Antibody mutations at the surface of a RelE/ParE family toxin

A tyrosine on an acidic loop marks this site, which also takes in a basic helix and strands bearing arginines and lysines. The target is a bacterial RelE/ParE family toxin from a type II toxin-antitoxin system, and the binder is an antibody Fv.

Target sequence: MPQIIISAKATRDLKNIREYLLQFNAEAAQKAAVTIIEATNQILTHPMIGKPLEDVPEYREIVRPFGSGSYTIRYRVNFDKIIILGIKHSKEKALYTL

Starting Fv: VH: QVQLVESGPALVKPTQTLTLTCSFSGFSESVDDYEISWIRQPPGKALEWLALIYPQNDKEYSSSLKTRLTISKDTSKSQVVLTMTNMDPVDTATYYCARDDEEYDNWAVGFDLWGRGTLVTVSS VL: QPVLTQPPSASGTPGQRVTISCSGSSSFTGFGRGSWYQQVPGTAPKLLIYGSNNRPSGVPDRFSGSKSATSASLAISGLQSEDEADYYCAALDTSVEDDWVFGGGTKLTVL

Structure prediction before any mutation:
Amino acid sequence: MPQIIISAKATRDLKNIREYLLQFNAEAAQKAAVTIIEATNQILTHPMIGKPLEDVPEYREIVRPFGSGSYTIRYRVNFDKIIILGIKHSKEKALYTL
Amino acid sequence: QVQLVESGPALVKPTQTLTLTCSFSGFSESVDDYEISWIRQPPGKALEWLALIYPQNDKEYSSSLKTRLTISKDTSKSQVVLTMTNMDPVDTATYYCARDDEEYDNWAVGFDLWGRGTLVTVSS
Amino acid sequence: QPVLTQPPSASGTPGQRVTISCSGSSSFTGFGRGSWYQQVPGTAPKLLIYGSNNRPSGVPDRFSGSKSATSASLAISGLQSEDEADYYCAALDTSVEDDWVFGGGTKLTVL
Repeated sequence: MPQIIISAKATRDLKNIREYLLQFNAEAAQKAAVTIIEATNQILTHPMIGKPLEDVPEYREIVRPFGSGSYTIRYRVNFDKIIILGIKHSKEKALYTL
Repeated sequence: QVQLVESGPALVKPTQTLTLTCSFSGFSESVDDYEISWIRQPPGKALEWLALIYPQNDKEYSSSLKTRLTISKDTSKSQVVLTMTNMDPVDTATYYCARDDEEYDNWAVGFDLWGRGTLVTVSS
Repeated sequence: QPVLTQPPSASGTPGQRVTISCSGSSSFTGFGRGSWYQQVPGTAPKLLIYGSNNRPSGVPDRFSGSKSATSASLAISGLQSEDEADYYCAALDTSVEDDWVFGGGTKLTVL
């Protein structure tokens, strides 16, 4: 089984996503967490499932619909390690650029 | 204001074990929010990366030194600790701790905050 | 282990543009994690460039970077006397394990 490592950036992204959605309702925050967990499980099962980034092909992205947009999970694979590099929603870009 | 401060012995004898501590100044920041590395520099020589610890306690070690290194953290003390066994005069260096933070939109990282360093001399 | 090669020295006169190269061995997997550090003698290194061409707050825009698959370059335009320092490139090597690797350093002299 590959090892999942959550980067500091991804850790902050998860906190920010949860805090943002709790402003609207707890059910949305819970559903986002489920969506992200299911996406990471797909990466565990099929590490090469994500699309390689054009200029950094070691980085991959998987996109999953959520609400009126989507979550993008960026990760890399090094042998038996999967490093989750970040998570962002298509409509929260400004929260993650600072 | 966040600062990193290295502490440990200035002098170590060959074969002894070195223990260095990296402390966050002010205690307003959590060591669990950052990736922390140890990096050393022998006098007049290049920088050499030693080890990294992730927020959830995953660790990476320099391939050439991994059998001699242990990195750990104590979140309650806001500290990261490096242990290096079997010290030798060639290990004389300034030892830095550094934070790897700020994945801007490019998802790129660098060591954006460094301690002032602590000189460790290995001599009999 | 992969090595990042830099010229040991570089020089220029005030106002000129200087470039410092950094090249990896046969496989350099710095993939957007390439970074450059300035070190004034007696001080800790300071991040100048990350992700090939991003500058932290407070770094002048006369510092710029570029990369290819196996190399990176730091450019300093409008050279100033305070730019006299050692410069290091760094990248993450993923060919065996995740190792951060620094170049050998370049001593920049401002004439």

All structures and outcomes here are computed, so experiments might tell a different story. Numbering is sequential along each chain. Antibody residues are marked heavy-chain or light-chain, and all others belong to the target.

Round 1. With heavy-chain p.Trp107Val and light-chain p.Gly32Arg applied, predicted binding is enhanced. In CDR-H3, the valine keeps the tryptophan's contact with Tyr59 but gives up Arg74 and Leu85. In CDR-L1, where glycine only grazed Val56, arginine forms a salt bridge with Glu58. That pairing plausibly helps, though neither mutation is tested alone. This variant becomes the current lead.

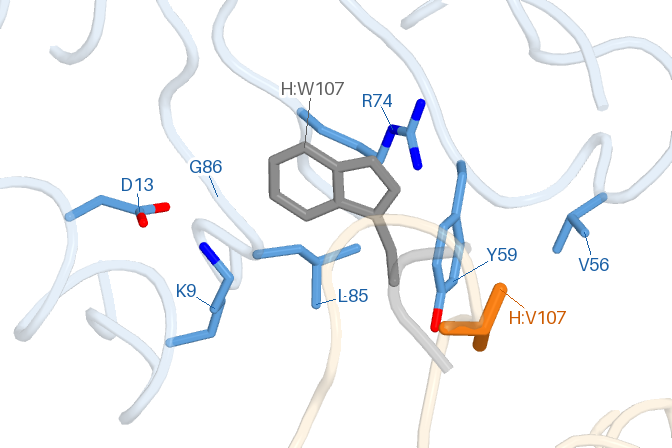
Heavy-chain p.Trp107Val near Tyr59, Arg74 and Leu85, with the old side chain gray, the new one orange and target residues blue. Dashes in these pictures mark polar contacts in a single prediction; the description keeps to bonds found in a majority of the models.

Round 2. The variant carrying heavy-chain p.Asp33Phe, p.Glu103Asp and p.Asn106Asp is predicted to bind more tightly than the current lead. In CDR-H1, a backbone hydrogen bond to Arg12 gives way to a ring lying against Thr11 and Lys15 on the helix, and heavy-chain Glu29 gains a salt bridge with Lys15. The other mutated positions make no lasting contact before or after. All three mutations are kept.

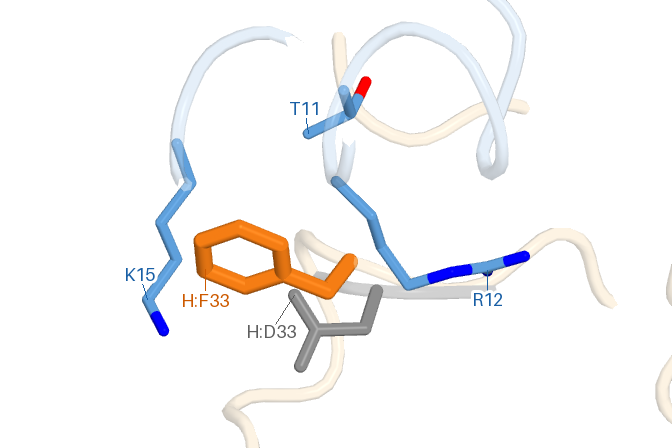
Heavy-chain p.Asp33Phe beside Thr11, Arg12 and Lys15.

Round 3. Given heavy-chain p.Gln56Asp and p.Asp58Ser with light-chain p.Val96Pro, the antibody is predicted to bind far worse. In CDR-H2, Gln56 rested on Ile6, while Asp58 touched Ile5 and hydrogen-bonded to Gln3. Light-chain Val96 only brushed Phe79. The variant has no reliable placement, so its contacts cannot identify the cause.

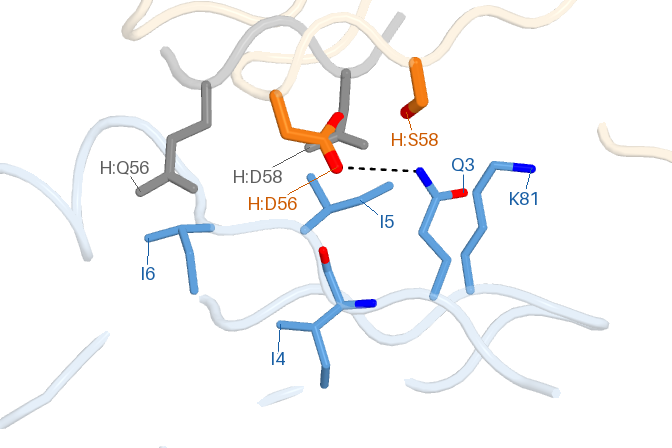
Heavy-chain p.Asp58Ser and p.Gln56Asp near Gln3, Ile5 and Ile6.

Round 4. What heavy-chain p.Tyr34Phe, p.Tyr54Ser and p.Glu102Phe produce is much weaker predicted binding, with no dependable pose. Of the residues replaced, only heavy-chain Tyr54 was firmly engaged, covering Ile5 and Ser7. Losing that ring is a plausible but unproven cause.

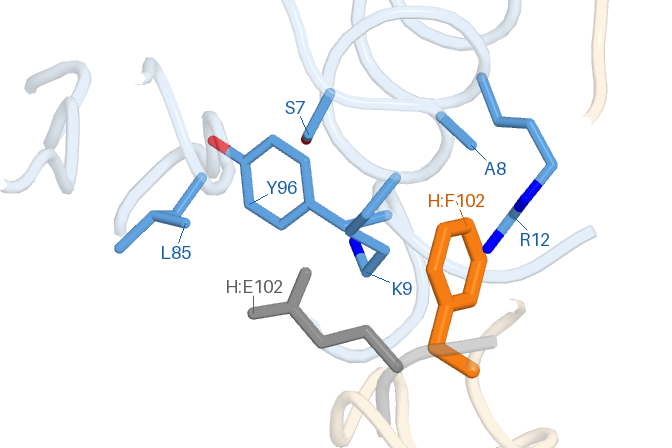
Heavy-chain p.Glu102Phe overlaid on the earlier pose, near Ser7, Lys9, Arg12 and Leu85.

Round 5. Where heavy-chain p.Phe33Trp and p.Tyr104Asp are made, computed affinity slips. The tryptophan still meets Thr11 and Lys15. The aspartate abandons the tyrosine's contact with target Tyr96 and pairs with Lys9, but also approaches Asp13, whose like charge may offset the new salt bridge.

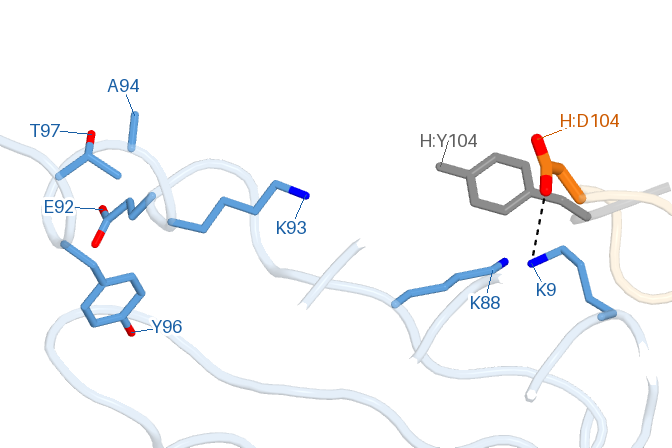
Heavy-chain p.Tyr104Asp near Lys9 and Tyr96.

Round 6. It seems that heavy-chain p.Gln56Asp alone is strongly unfavorable to predicted binding. The antibody docks differently: this position leaves Ile6 for Arg74, Leu85 and Gly86, pairing with Lys9 close to Asp13. The original setting probably suits a neutral amide better than a charge, and this mutation could suffice to explain round 3.

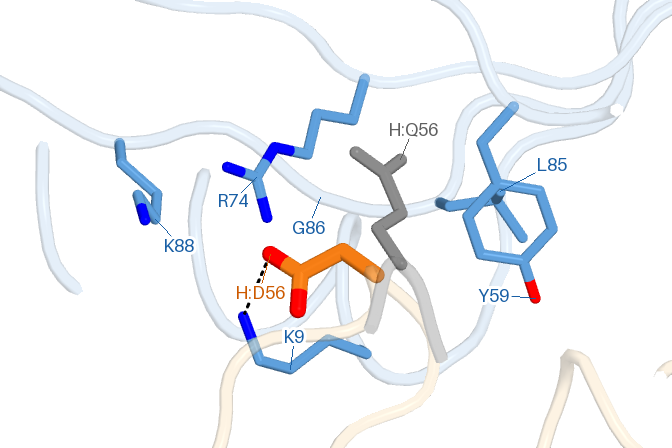
Heavy-chain p.Gln56Asp near Lys9, Arg74 and Leu85, with the old binder overlaid on the new pose.

Round 7. With heavy-chain p.Glu29Arg, p.Lys59Ile and p.Tyr104Asn and light-chain p.Thr94Asp applied, modelled binding is greatly reduced, and no trustworthy pose emerges. Heavy-chain Glu29 paired with Lys15, which an arginine would be expected to repel. However, the residues touching Tyr96 and Asn78 and the one skirting Lys81 also change, so the cause stays uncertain.

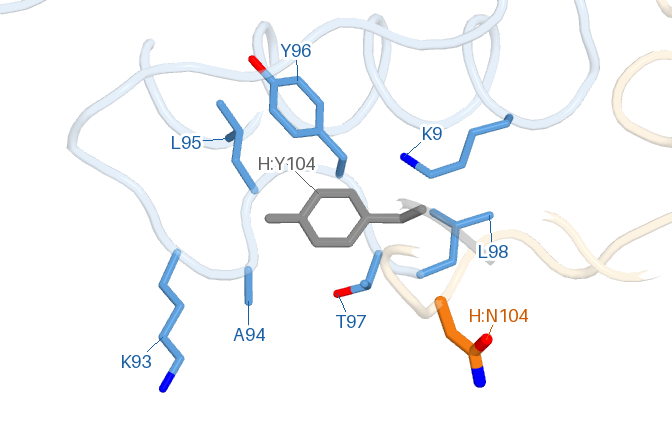
Heavy-chain p.Tyr104Asn overlaid on the earlier pose, near Lys9 and Tyr96.

Round 8. The light-chain p.Asp98Thr variant is predicted to bind less tightly than the current lead. Threonine preserves this CDR-L3 position's hydrogen bond to Asn78 but loses the salt bridge with Arg76. The comparison suggests that the negative charge itself matters.

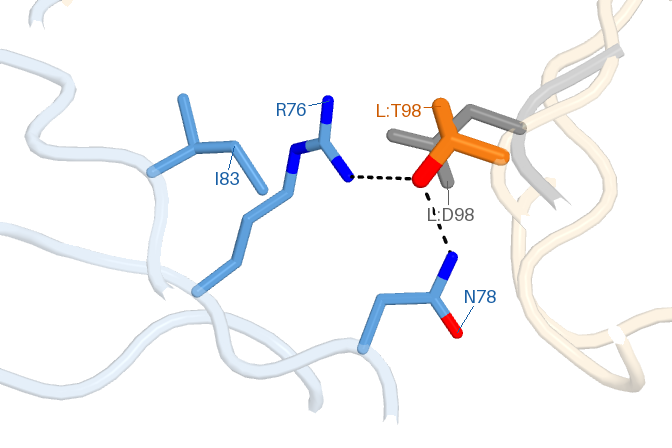
Light-chain p.Asp98Thr beside Arg76 and Asn78.

Round 9. If the antibody receives heavy-chain p.Tyr34Lys, p.Lys59Trp and p.Asp105Gln and light-chain p.Thr94Asn, it is expected to bind far worse. Heavy-chain Asp105 paired with Lys88 and light-chain Thr94 rested on Asn78, while the others were peripheral. Removing an acid facing a lysine may hurt, but without a credible pose this remains conjecture.

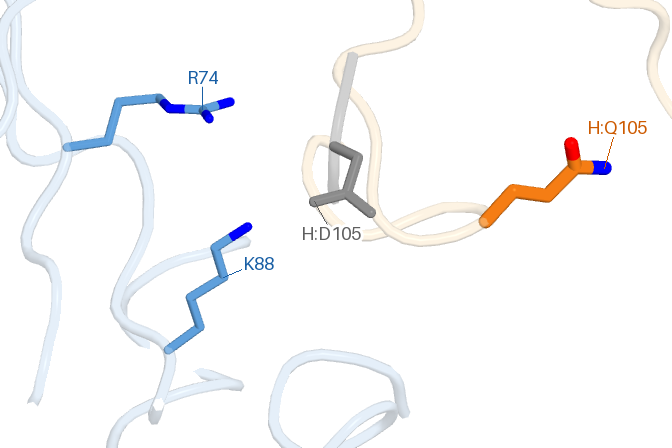
Heavy-chain p.Asp105Gln overlaid on the earlier pose, near Arg74 and Lys88.

Round 10. Heavy-chain p.Phe33Leu produces weaker computed binding. Leucine leaves Thr11 and Lys15 for Arg12, making a backbone hydrogen bond as the original aspartate did, and the salt bridge between heavy-chain Glu29 and Lys15 disappears. An aromatic ring apparently supports this arrangement better than a branched aliphatic side chain.

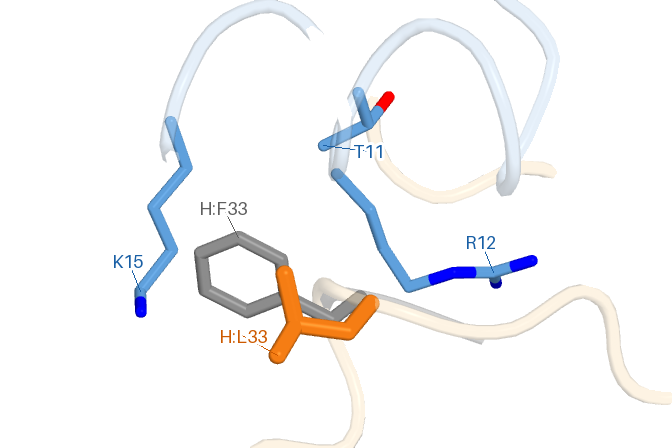
Heavy-chain p.Phe33Leu beside Thr11, Arg12 and Lys15.

Round 11. Where heavy-chain p.Asp58Ser and p.Asp100Ser join light-chain p.Val96Pro and p.Glu97Asn, predicted affinity climbs. Heavy-chain Ser58 stays on Ile5, here without the Gln3 hydrogen bond, and light-chain Thr94 gains a backbone hydrogen bond to Asn78. The other mutated positions touch the target faintly or not at all, so contacts explain little. All four mutations are kept, including two from round 3.

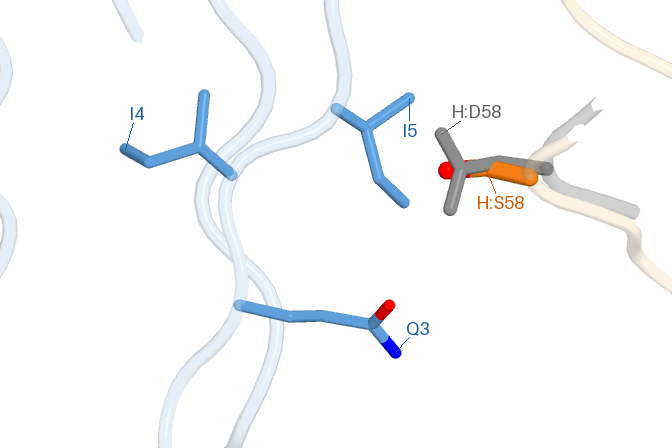
Heavy-chain p.Asp58Ser beside Gln3 and Ile5.

Round 12. Placed in the current lead, heavy-chain p.Ala108Gly appears favorable to modelled binding. Alanine only grazed Tyr59, and glycine makes no lasting contact. Instead, heavy-chain Glu102 gains a hydrogen bond to Tyr59, and heavy-chain Glu35 and Tyr54 settle against Ser7. Glycine's backbone freedom may let CDR-H3 seat differently. The mutation is carried forward.

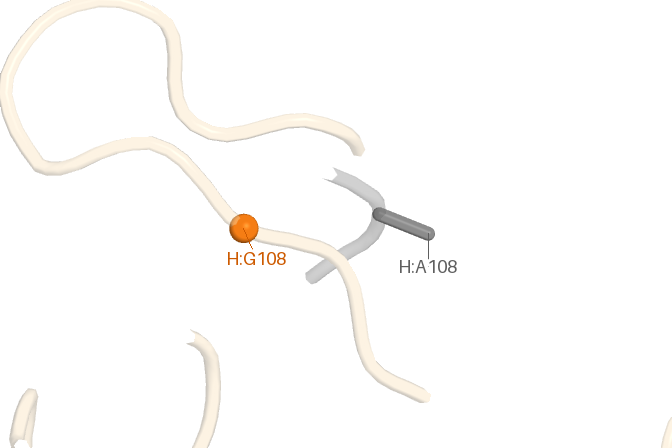
Heavy-chain p.Ala108Gly, with the old binder overlaid on the new pose and no target residue near enough to draw.

Round 13. With heavy-chain p.Tyr54Val and p.Val109Leu and light-chain p.Asn97Ser applied, predicted binding is sharply reduced. Valine scarcely reaches Ile5, where tyrosine covered both Ile5 and Ser7, and heavy-chain Glu35 loses its hold on Ser7 and Ala8. The other replaced residues were marginal. As in round 4, the missing ring is the likeliest explanation.

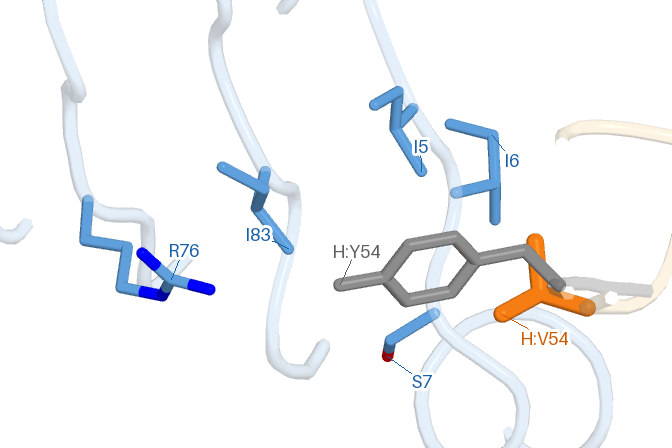
Heavy-chain p.Tyr54Val near Ile5, Ile6 and Ser7.

Round 14. The variant with heavy-chain p.Glu60Tyr and p.Tyr104Asp and light-chain p.Arg32Trp is computed to bind less tightly. The new rings meet the target but forfeit salt bridges, heavy-chain Tyr60 with Lys81 and light-chain Trp32 with Glu58. Heavy-chain Tyr104 had come to lie on Arg74, Gly86 and Lys88, whereas aspartate offers only a backbone hydrogen bond to Lys88. Added bulk seems not to repay these losses.

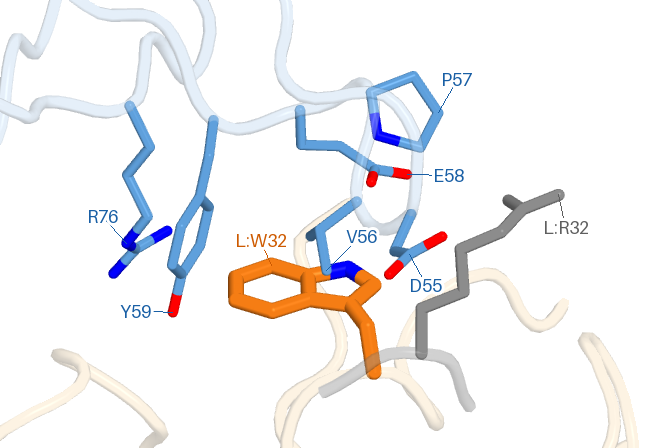
Light-chain p.Arg32Trp near Val56, Glu58, Tyr59 and Arg76.

Round 15. Given heavy-chain p.Asp101Glu and p.Asp105Val with light-chain p.Pro96Gly and p.Asp98Trp, the antibody is predicted to bind worse. Heavy-chain Glu101 keeps the salt bridge with Arg12, and light-chain position 96 stays peripheral. The valine, however, loses the pairing with Lys88, and the tryptophan lies against Arg76 without balancing its charge. These losses may account for the decline, consistent with round 8.

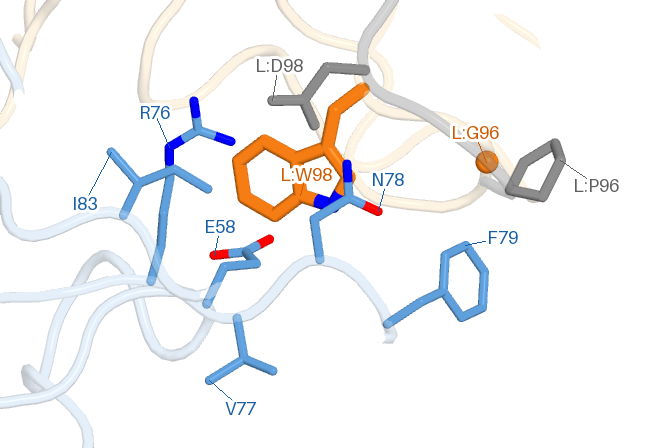
Light-chain p.Asp98Trp and p.Pro96Gly near Arg76, Asn78 and Phe79.

Round 16. What heavy-chain p.Ser58Tyr produces is essentially unaltered predicted binding. In the current lead, serine touches Ile5 and hydrogen-bonds to Gln3. Tyrosine trades that bond for broader contact with Gln3, Ile5 and Lys81, while heavy-chain Glu60 no longer rests against Lys81. Gains and losses may cancel, and serine stays.

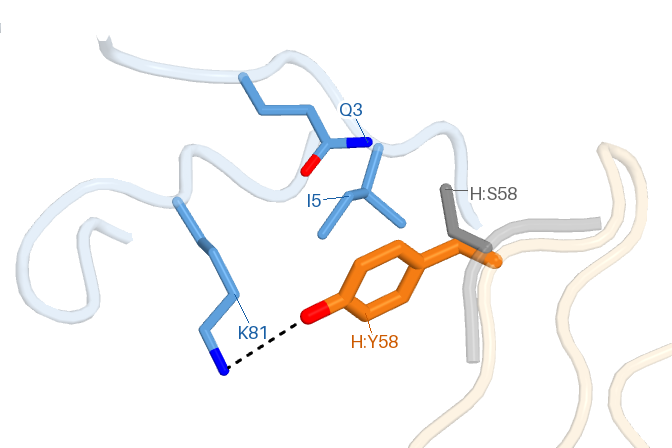
Heavy-chain p.Ser58Tyr beside Gln3, Ile5 and Lys81.

Round 17. Where heavy-chain p.Glu35Val and p.Glu60Gln accompany light-chain p.Thr29Lys and p.Arg32Asn, computed affinity falls steeply. Valine cannot make the glutamate's hydrogen bond to the Ala8 backbone, and glutamine loses the Lys81 salt bridge. Asparagine gives up the arginine's bonds to Glu58 and the Asp55 backbone, while the lysine, like threonine before it, only skims Glu58. The losses probably compound.

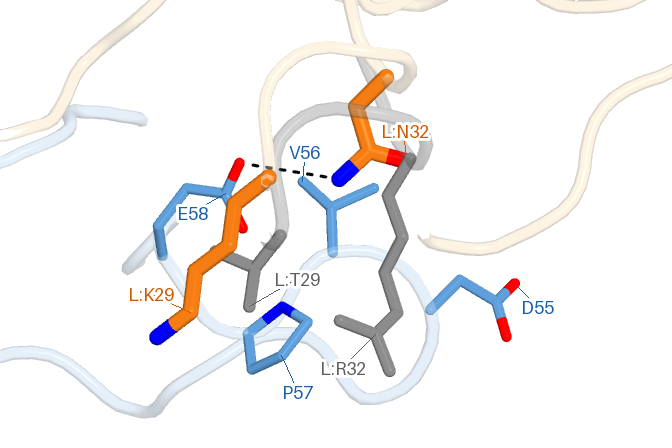
Light-chain p.Arg32Asn and p.Thr29Lys near Asp55, Val56, Pro57 and Glu58.

Round 18. Together, heavy-chain p.Glu35Met, p.Gln56Gly, p.Ser58Arg and p.Tyr104His seem highly unfavorable to predicted binding. The replaced residues held Ser7 and Ala8, Ile6, Gln3 and Ile5, and the surface from Arg74 to Lys88, respectively. No convincing pose remains, so their effects cannot be separated.

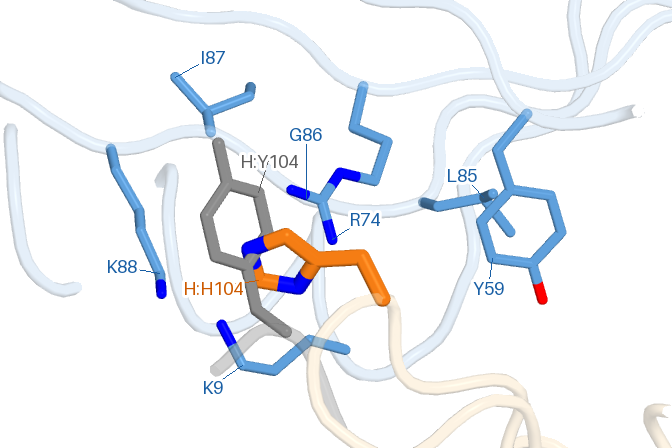
Heavy-chain p.Tyr104His near Arg74, Gly86 and Lys88.

The best design is the lead from round 12, which combines the mutations of rounds 1, 2, 11 and 12. It is predicted to bind far better than the starting antibody, with a confidently modelled interface.

Final Fv: VH: QVQLVESGPALVKPTQTLTLTCSFSGFSESVDFYEISWIRQPPGKALEWLALIYPQNSKEYSSSLKTRLTISKDTSKSQVVLTMTNMDPVDTATYYCARSDEDYDDVGVGFDLWGRGTLVTVSS VL: QPVLTQPPSASGTPGQRVTISCSGSSSFTGFRRGSWYQQVPGTAPKLLIYGSNNRPSGVPDRFSGSKSATSASLAISGLQSEDEADYYCAALDTSPNDDWVFGGGTKLTVL

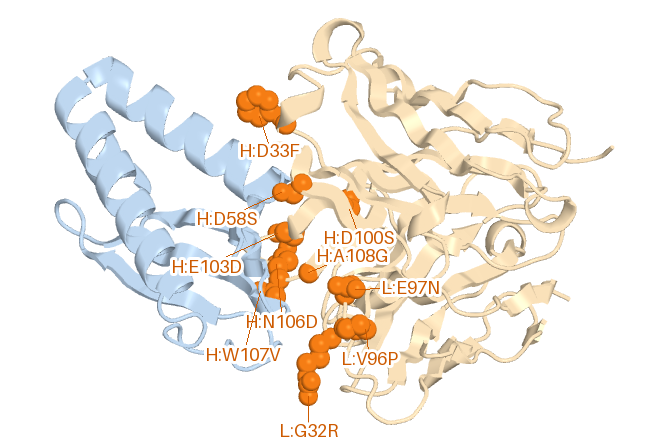
The final complex, with the target pale blue, the binder pale orange and side chains differing from the start as orange spheres.

The predictions favor a binder that matches this target's charges locally. Acids at heavy-chain positions 29, 60, 101 and 105 face Lys15, Lys81, Arg12 and Lys88, light-chain Asp98 faces Arg76, and light-chain Arg32 answers the acidic loop at Glu58. Aromatic rings suit heavy-chain position 33 on the helix, 54 over Ile5 and Ser7, and 104 against Arg74 and Lys88. Heavy-chain Glu35 bonds to the Ala8 backbone, while heavy-chain Glu102 and Val107 attend Tyr59, apparently helped by glycine at heavy-chain 108. Heavy-chain position 58 accepts serine or tyrosine.

Single mutations give the firmest warnings: the predictions disfavor aspartate at heavy-chain 56, leucine at heavy-chain 33 and loss of the acid at light-chain 98. Combined mutations also suggest avoiding small side chains at heavy-chain 54, and bulky rings in place of salt bridges.